Designing a minibinder for an oyster NTR domain-containing protein

The target is an NTR domain-containing protein from Ostreidae, possibly just one domain of it: MVYLCVLVGLSSMITQTLCCKCPTLTREQQFCNSDFSLVGKPVGKFLTNDKNSTVHVIQVRLFNHLPLNVGPHYIELESPISQTGCGIQLEIGHDYVFNAIFLGGIRGKITKCGWNEKWAEVPEVLRRPLLMNSIPCPEVLNPAQIEAFFDYHN

The starting minibinder is: DIFERLLKLMEEEAKKYPNPKSVKFYIYSKSGRYRAFLFLTDKNGKKIYVRFYMSKNGKFYFRKIR

Here is the predicted structure of the unmutated complex.
């Protein structure tokens, strides 16, 4: 989803023009390009030391394609605070599907530009393939999509 | 074989950073592709993230994440 904030007026009166710009990728492409995916419930949050990001503590409900062989009970998903960083807000107590890049340990990164969505809002046509680990992905990643994916997640 | 190739690539990359405070290697597969991560904290505490991708056919890409 791409947002364009347009200032309209005879003078350059500043409304907030800080907008998140996202590459146009499907939910399946977002899944296939991400490092790991999970269904989980936000249960708390804290700031990073530099205060530029929120770390969301996620209670894992279902885990798909773990970076480790052992599924943690909780995972930490970091999101920028700023709109220009494409930060995402999460509602505590609601199940979400998350598709994140891996930052090591139990930490991942998400943004508004990724497929990170309340589970109840996920189309049924996608829920079953996600749960069954049957979403088809290309054998070889498209370099341009990888670059676009990582550019907005960094 | 793929596992050893990825590990060797990560070890060679890690040699570019002398006296690191930590070096961690991760290798796993998702959706038919192997992914490898070198997570390194250099001597000054700077975090260096390097990612490698390798398909089932052994084709790979290198991407440094900062």
């Amino acid at each position: 989803m791409v947002y364009l904030c347009v200032l309209v007026g005879l003078s350059s009166m500043i409304t907030q023009t800080l907008c998140c710009k996202c590459p146009t990728l499907t939910r399946e492409q977002q899944f296939c390009n991400s490092d790991f995916s999970l269904v989980g419930k936000p249960v708390g949050k804290f700031l990073t030391n530099d205060k530029n990001s929120t770390v969301h503590v996620i209670q894992v409900r279902l885990f798909n394609h773990l970076p480790l062989n052992v599924g943690p009970h909780y995972i930490e998903l970091e999101s920028p605070i700023s709109q220009t960083g494409c930060g995402i807000q999460l509602e505590i107590g609601h199940d979400y599907v998350f598709n994140a890049i891996f930052l090591g340990g139990i930490r991942g990164k998400i943004t508004k530009c990724g497929w990170n969505e309340k589970w109840a809002e996920v189309p049924e046509v996608l829920r079953r393939p996600l749960l069954m680990n049957s979403i088809p992905c290309p054998e070889v990643l498209n370099p341009a999509q990888i670059e676009a994916f990582f550019d907005y997640h960094n | 074989d793929i596992f050893e190739r990825l590990l060797k690539l990560m070890e060679e990359e890690a040699k570019k950073y002398p006296n690191p405070k930590s070096v961690k290697f991760y290798i796993y597969s998702k959706s038919g592709r192997y992914r490898a991560f070198l997570f390194l904290t250099d001597k000054n505490g700077k975090k260096i993230y390097v990612r490698f991708y390798m398909s089932k056919n052994g084709k790979f890409y290198f991407r440094k994440i900062r």

All structures and binding changes here come from computation on predicted interfaces, not from measurement.

Problem. Binder Y28 lies against target D35 and P67 and hydrogen-bonds to the D35 backbone, while binder Y53 rests on target I146 and F150. If the Y28→F/Y53→L variant were made, would it lose grip on the target?

Solution. No, its predicted grip tightens, and it becomes the working design, the basis for further swaps and comparisons. F28 meets target P67 and F102, and L53 meets target L141 and I146. Wholly nonpolar side chains may suit these greasy patches, though neither swap can be credited alone.

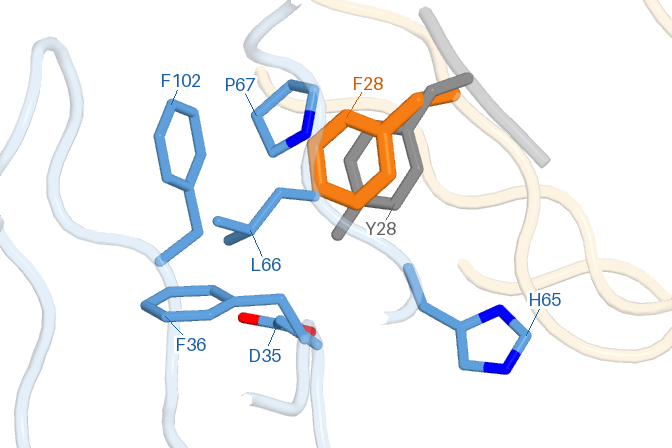
Y28→F, with the old side chain gray, the new one orange, and target residues including D35, P67 and F102 blue. Dashes in these pictures mark polar contacts in a single prediction; the text goes by what most predictions agree on, which may be fewer bonds.

Problem. Binder Y49 grazes target L103, and binder M54 grazes target L141. Is binding preserved, improved, or reduced following Y49→Q/M54→L?

Solution. Reduced, in the prediction, so both swaps are dropped. Neither new residue holds a lasting contact. Binder F62 also leaves target E147 and F150, and binder K64 loses its salt bridge to E147, so the cost may be partly indirect.

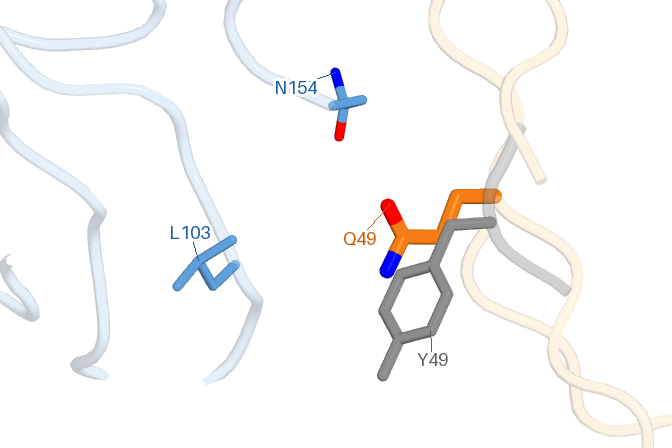
Y49→Q with target L103 and N154.

Problem. Binder K30, on the first strand, lies against target F31, F36 and H65 and hydrogen-bonds to S34, S37 and the F31 backbone. Is the K30→I variant likely to gain or lose affinity?

Solution. It is predicted to lose a great deal and is set aside. I30 touches the same three rings but makes no hydrogen bonds, suggesting that lysine's charged tip matters here.

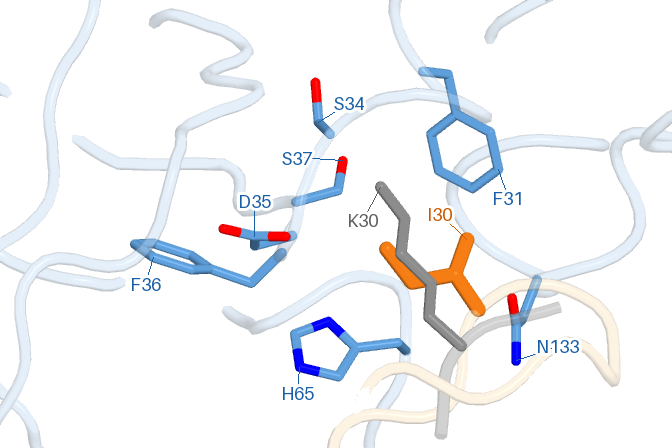
K30→I among target F31, S34, F36, S37 and H65.

Problem. Binder S31, in a loop, touches target C137. Binder S55 touches target L141 and hydrogen-bonds to the E139 backbone. Is S31→R/S55→K worth pursuing for binding?

Solution. No, modelled binding is far worse. R31 spreads over target F31, N133, S134, I135 and C137, but K55 disengages and binder N57 loses its bond to target E139. Lysine may fit poorly beside the nonpolar target L141, although either swap could be responsible.

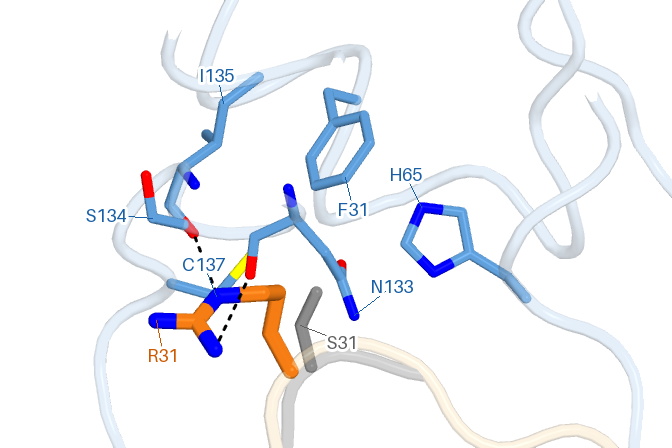
S31→R beside target F31, N133, I135 and C137.

Problem. Binder F37, on the second strand, rests on target D35 and F102, and binder L53 on target L141 and I146. If the working design acquires F37→Y/L53→F, which direction would binding move?

Solution. Steeply downward, by prediction, and the pair is discarded. The binder cannot be placed reliably, so there are no new contacts to interpret. Both swaps add bulk, making crowding one possibility.

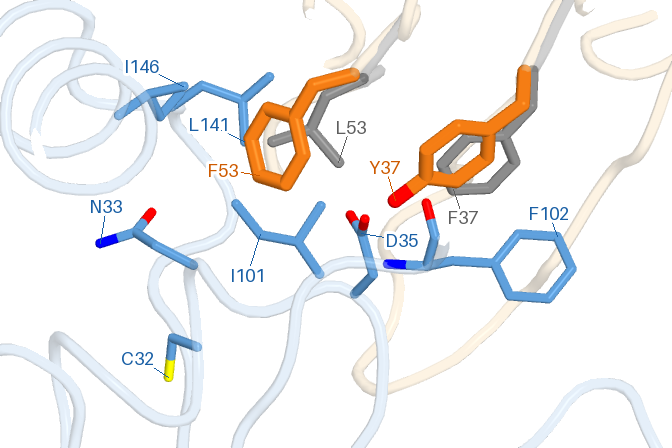
F37→Y/L53→F laid onto the earlier design's pose, near target D35, F102, L141 and I146.

Problem. Binder K30 hydrogen-bonds to target F31, S34 and S37. If the K30→Y variant were made, would it lose grip?

Solution. Yes, its computed grip loosens, and lysine stays. Y30 touches only target H65, and binder F28 slips off target P67. Tyrosine's rigid ring and hydroxyl apparently cannot stand in for a flexible chain whose tip donates several hydrogen bonds.

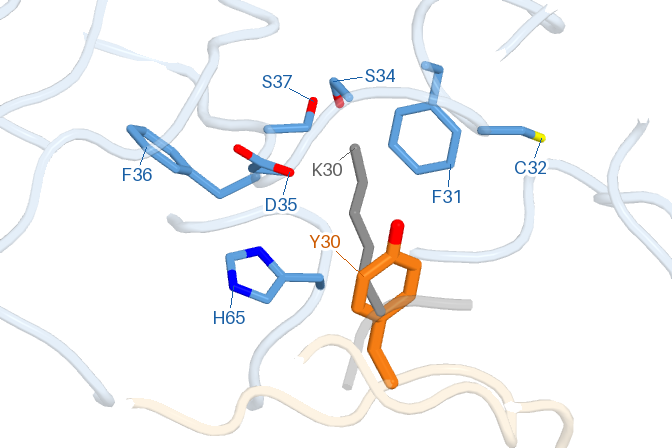
K30→Y with target F31, S34, S37 and H65.

Problem. Binder L53, on the third strand, nestles against target L141 and I146. Is binding preserved, improved, or reduced following L53→N?

Solution. Predicted binding is greatly reduced, so leucine stays. No dependable bound arrangement emerges. Asparagine is close to leucine in size but polar, which suggests that this patch needs a hydrophobic partner.

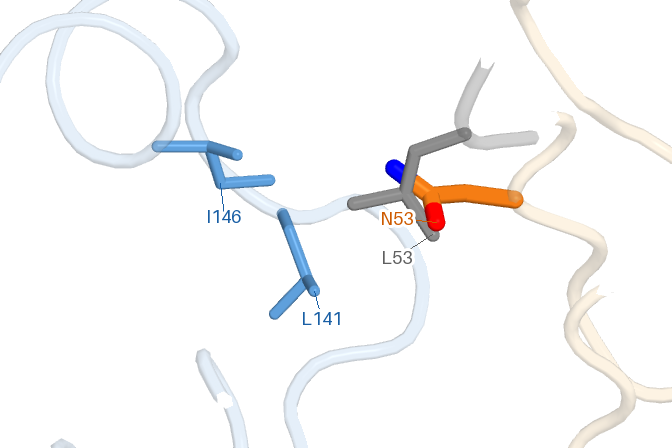
L53→N next to target L141 and I146.

Problem. Binder G32, in a loop, has no lasting target contact, while binder S55 touches target L141 and bonds to the E139 backbone. Assess whether G32→N/S55→L is likely to gain or lose affinity.

Solution. It is expected to gain affinity and becomes the working design. N32 hydrogen-bonds to the target C137 backbone, and L55 lies against target L141. The binder also shifts, bringing its R35 and L53 onto target F149. The new bond, the nonpolar match and the shift may each contribute.

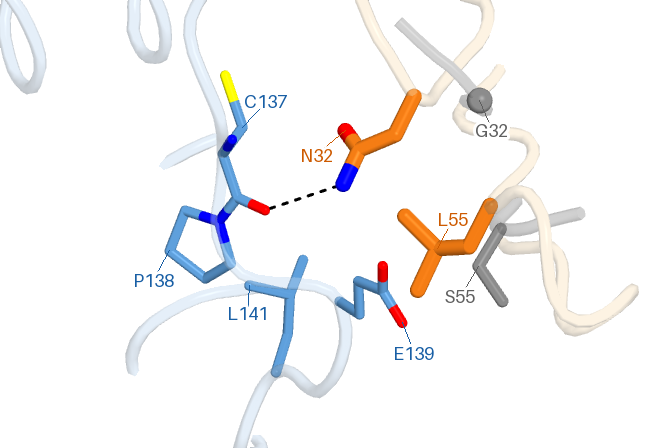
G32→N/S55→L alongside target C137, P138, E139 and L141.

Problem. Binder F28 contacts target P67 and F102, and binder K30 bonds to target F31, S34 and S37. Is F28→R/K30→Y worth pursuing for binding?

Solution. No, it is predicted to bind far worse, and its placement on the target is uncertain. K30→Y is unfavorable alone in an earlier design, and putting a charge on the nonpolar patch may compound that.

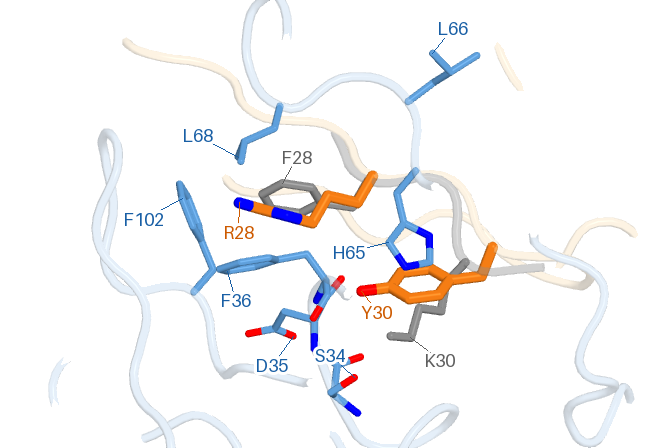
F28→R/K30→Y laid onto the earlier design's pose, near target S34, D35, H65 and F102.

Problem. Binder K56 sits in a loop without a persistent target partner. If the working design acquires K56→S, which direction would binding move?

Solution. Probably nowhere: the prediction stays about flat, and the swap is not kept. S56 hydrogen-bonds to target E139, but binder R35 and L53 leave target F149, so gains and losses may cancel.

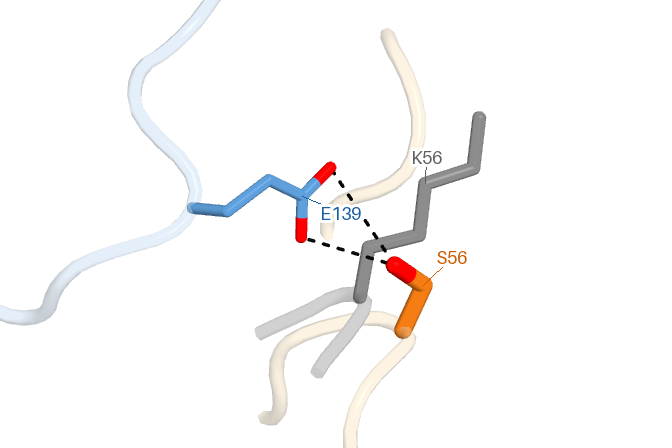
K56→S with target E139.

Problem. Binder F39, on the second strand, covers target F102, L103 and G104. If the F39→L variant were made, would it lose grip?

Solution. No, its modelled grip tightens, and this is now the working design. L39 only brushes target F102 and G104, but binder K30 reaches target D35, binder N57 bonds to the target E139 backbone, and binder I65 meets target F150. The smaller side chain may let the rest of the sheet settle better.

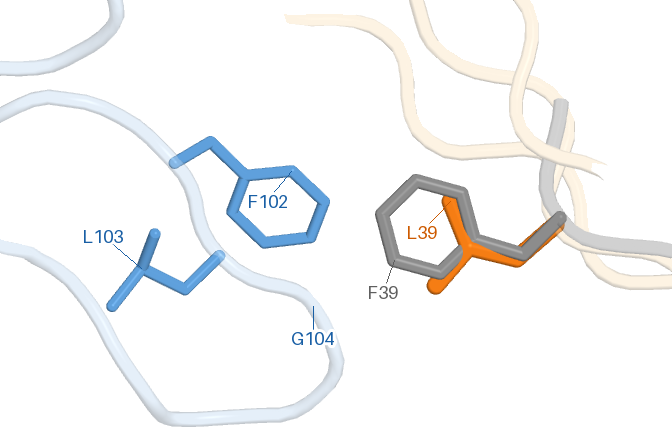
F39→L beside target F102, L103 and G104.

Problem. The backbone of binder S29 bonds to target H65 and N133. Binder R51 forms a salt bridge with target D35 and contacts F149, F150 and H153. Is binding preserved, improved, or reduced following S29→R/R51→K?

Solution. Roughly preserved, as computed, and the working design stands. R29 engages target N133 more fully but loses H65, while K51 keeps target D35 and H153 but leaves the phenylalanines. Retaining the salt bridge may help make the exchange tolerable.

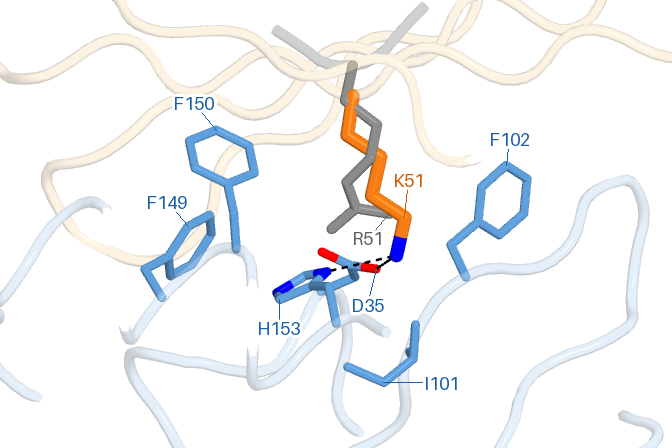
R51→K among target D35, F149, F150 and H153.

Problem. Binder K30 now touches target D35 as well as bonding to F31, S34 and S37. Assess whether K30→I is likely to gain or lose affinity in this setting.

Solution. A large loss is predicted, and lysine remains. I30 contacts target F31 and F36 without hydrogen bonds. New bonds from binder S29 and R33 to the target backbone apparently cannot compensate.

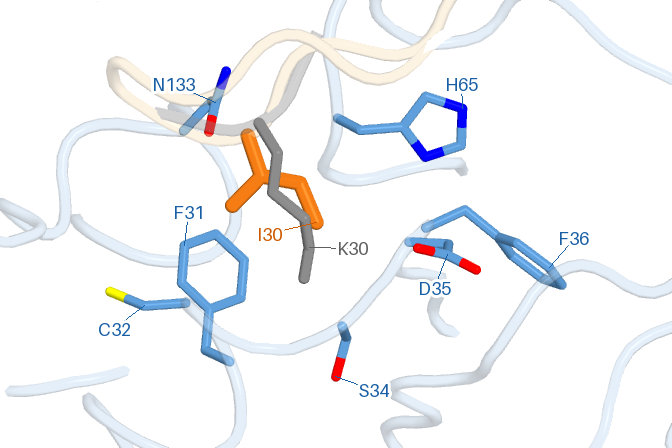
K30→I with target F31, S34, D35 and F36.

Problem. Binder K30 bonds to target F31, S34 and S37, and binder F37 lies on target D35 and F102. Is K30→I/F37→H worth pursuing for binding?

Solution. No, computed binding is far worse, and no trustworthy complex results. K30→I alone is enough for a large predicted loss, so this design says little about the histidine.

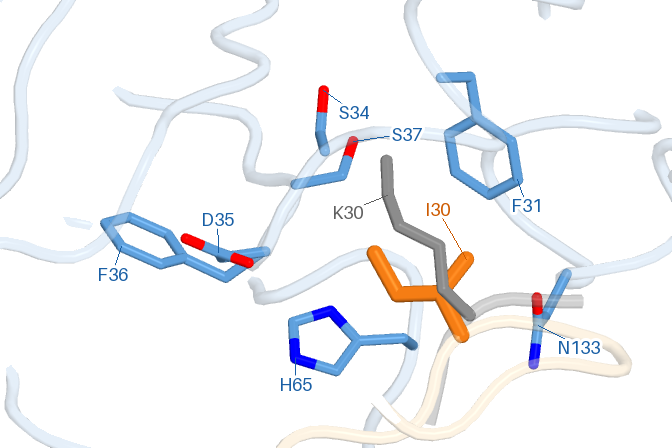
K30→I near target F31, S34, S37 and H65.

Problem. Binder F37 spans target D35 and F102. If the working design acquires only F37→H, which direction would binding move?

Solution. Downward, in the model, so phenylalanine stays. H37 keeps target F102 but loses D35, and binder F28 leaves target L66. The smaller, more polar ring probably fills this site less well.

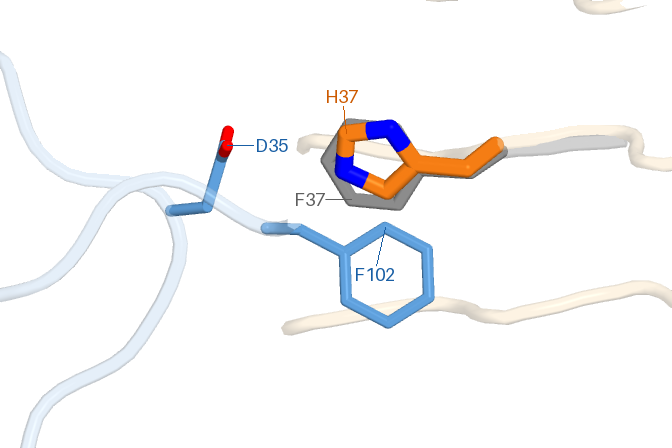
F37→H with target D35 and F102.

Problem. Binder R35 forms a salt bridge with target D35, bonds to the backbone of C32, N33 and S34, and touches F149. Binder K56 has no regular partner. If the R35→I/K56→S variant were made, would it lose grip?

Solution. Yes, its predicted grip loosens, and it is dropped. Binder I35 still touches target D35 and F149, while S56 only skims target E139. Since K56→S is about neutral in an earlier design, losing arginine's polar bonds is the likelier cause.

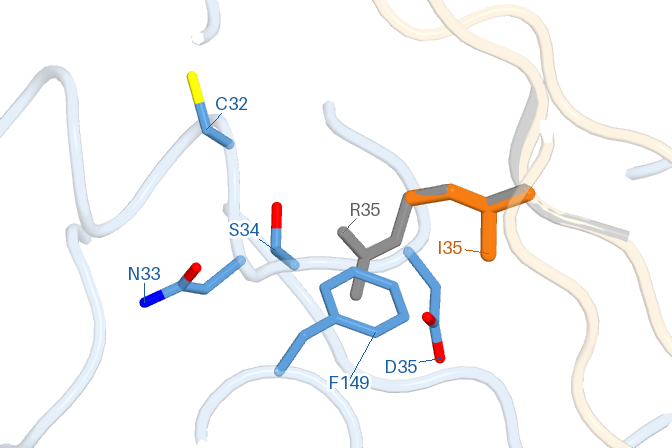
R35→I among target C32, N33, S34, D35 and F149.

Problem. Binder F37 touches target D35 and F102, while binder R51 pairs with that same aspartate and contacts target F149, F150 and H153. Is binding preserved, improved, or reduced following F37→H/R51→K?

Solution. Reduced, by prediction, and neither swap is kept. H37 hydrogen-bonds to target D35, while K51 holds target F149 and F150 but lacks the salt bridge. The result resembles F37→H alone, so histidine may account for much of it.

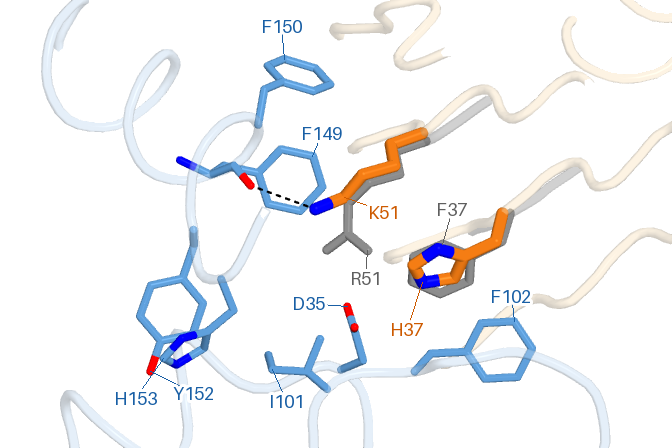
F37→H/R51→K near target D35, F102, F149 and F150.

Problem. Binder F37 rests on target D35 and F102, and binder K56 makes no sustained contact. Assess whether F37→H/K56→S is likely to gain or lose affinity.

Solution. It is expected to lose heavily and is set aside. H37 bonds to target D35 and touches F102, and S56 grazes target E139. Binder Y26 and N57 lose bonds to the target backbone, but the contacts do not clearly explain why this fares worse than F37→H alone.

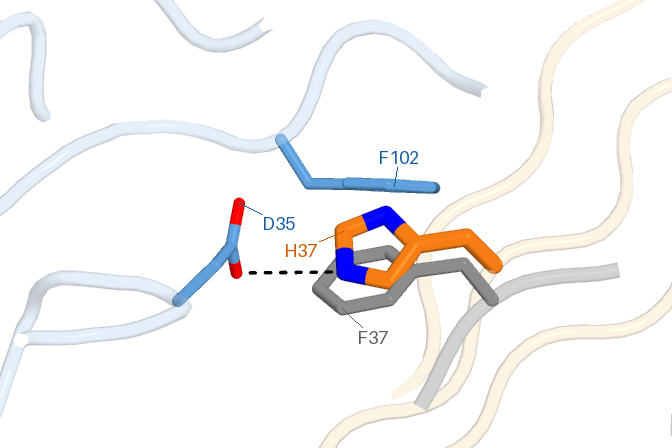
F37→H beside target D35 and F102.

Problem. Binder R35, on the second strand, links target D35 with the backbone from C32 to S34. Is R35→I alone worth pursuing for binding?

Solution. No, it is modelled to bind worse. The isoleucine stays against target D35 and F149 but offers neither charge nor side-chain hydrogen bonds, supporting the inference that this site needs more than packing.

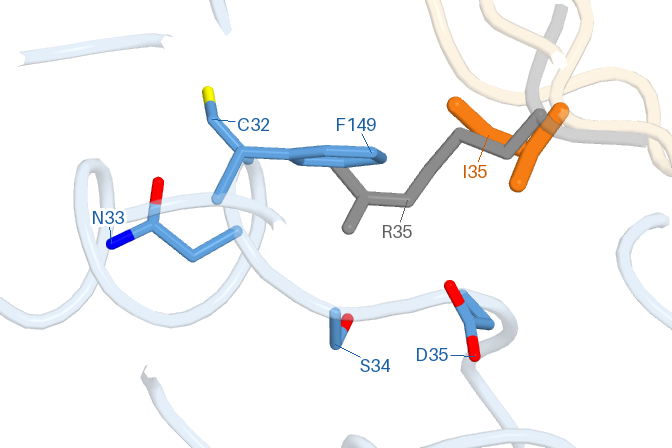
R35→I with target C32, S34, D35 and F149.

The best design overall carries Y28→F/G32→N/F39→L/Y53→L/S55→L. It is predicted to bind far better than the starting minibinder, with a confidently modelled interface. Its sequence is: DIFERLLKLMEEEAKKYPNPKSVKFYIFSKSNRYRAFLLLTDKNGKKIYVRFLMLKNGKFYFRKIR

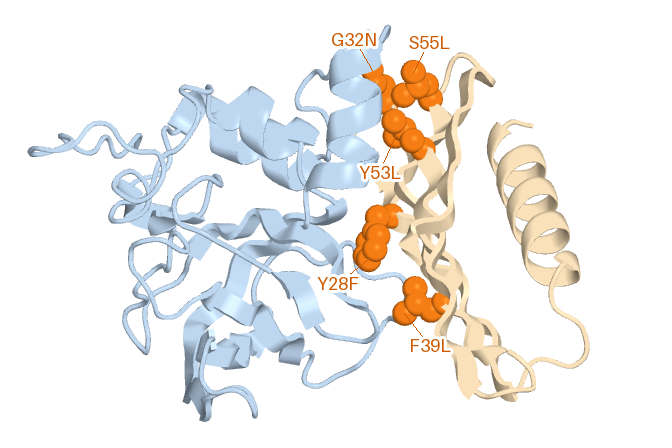
The whole final complex, with the target pale blue, the binder pale orange, and side chains that differ from the start as orange spheres.

The predictions favor a binder sheet that presents long, positive side chains to the target stretch from F31 to S37. Lysine at binder position 30 supplies hydrogen bonds, and arginine at 35 adds more, along with a salt bridge to target D35. Binder R51 pairs with the same aspartate, though lysine is tolerated there alongside S29→R.

Around this polar center, the favored binder side chains are nonpolar: phenylalanines at 28 and 37 against target F102, leucine at 53 near target F149, and leucine at 55 on target L141. Leucine is preferred to phenylalanine at binder position 39, and asparagine at 32 reaches the target C137 backbone. The gains at binder positions 28, 32, 53 and 55 all come from paired swaps, so their individual shares are unknown.

In the binder, the predictions argue against isoleucine or tyrosine at 30, isoleucine at 35, histidine at 37 and asparagine at 53. They favor keeping the charged anchors and their hydrophobic neighbors intact over adding a hydrogen bond at the rim.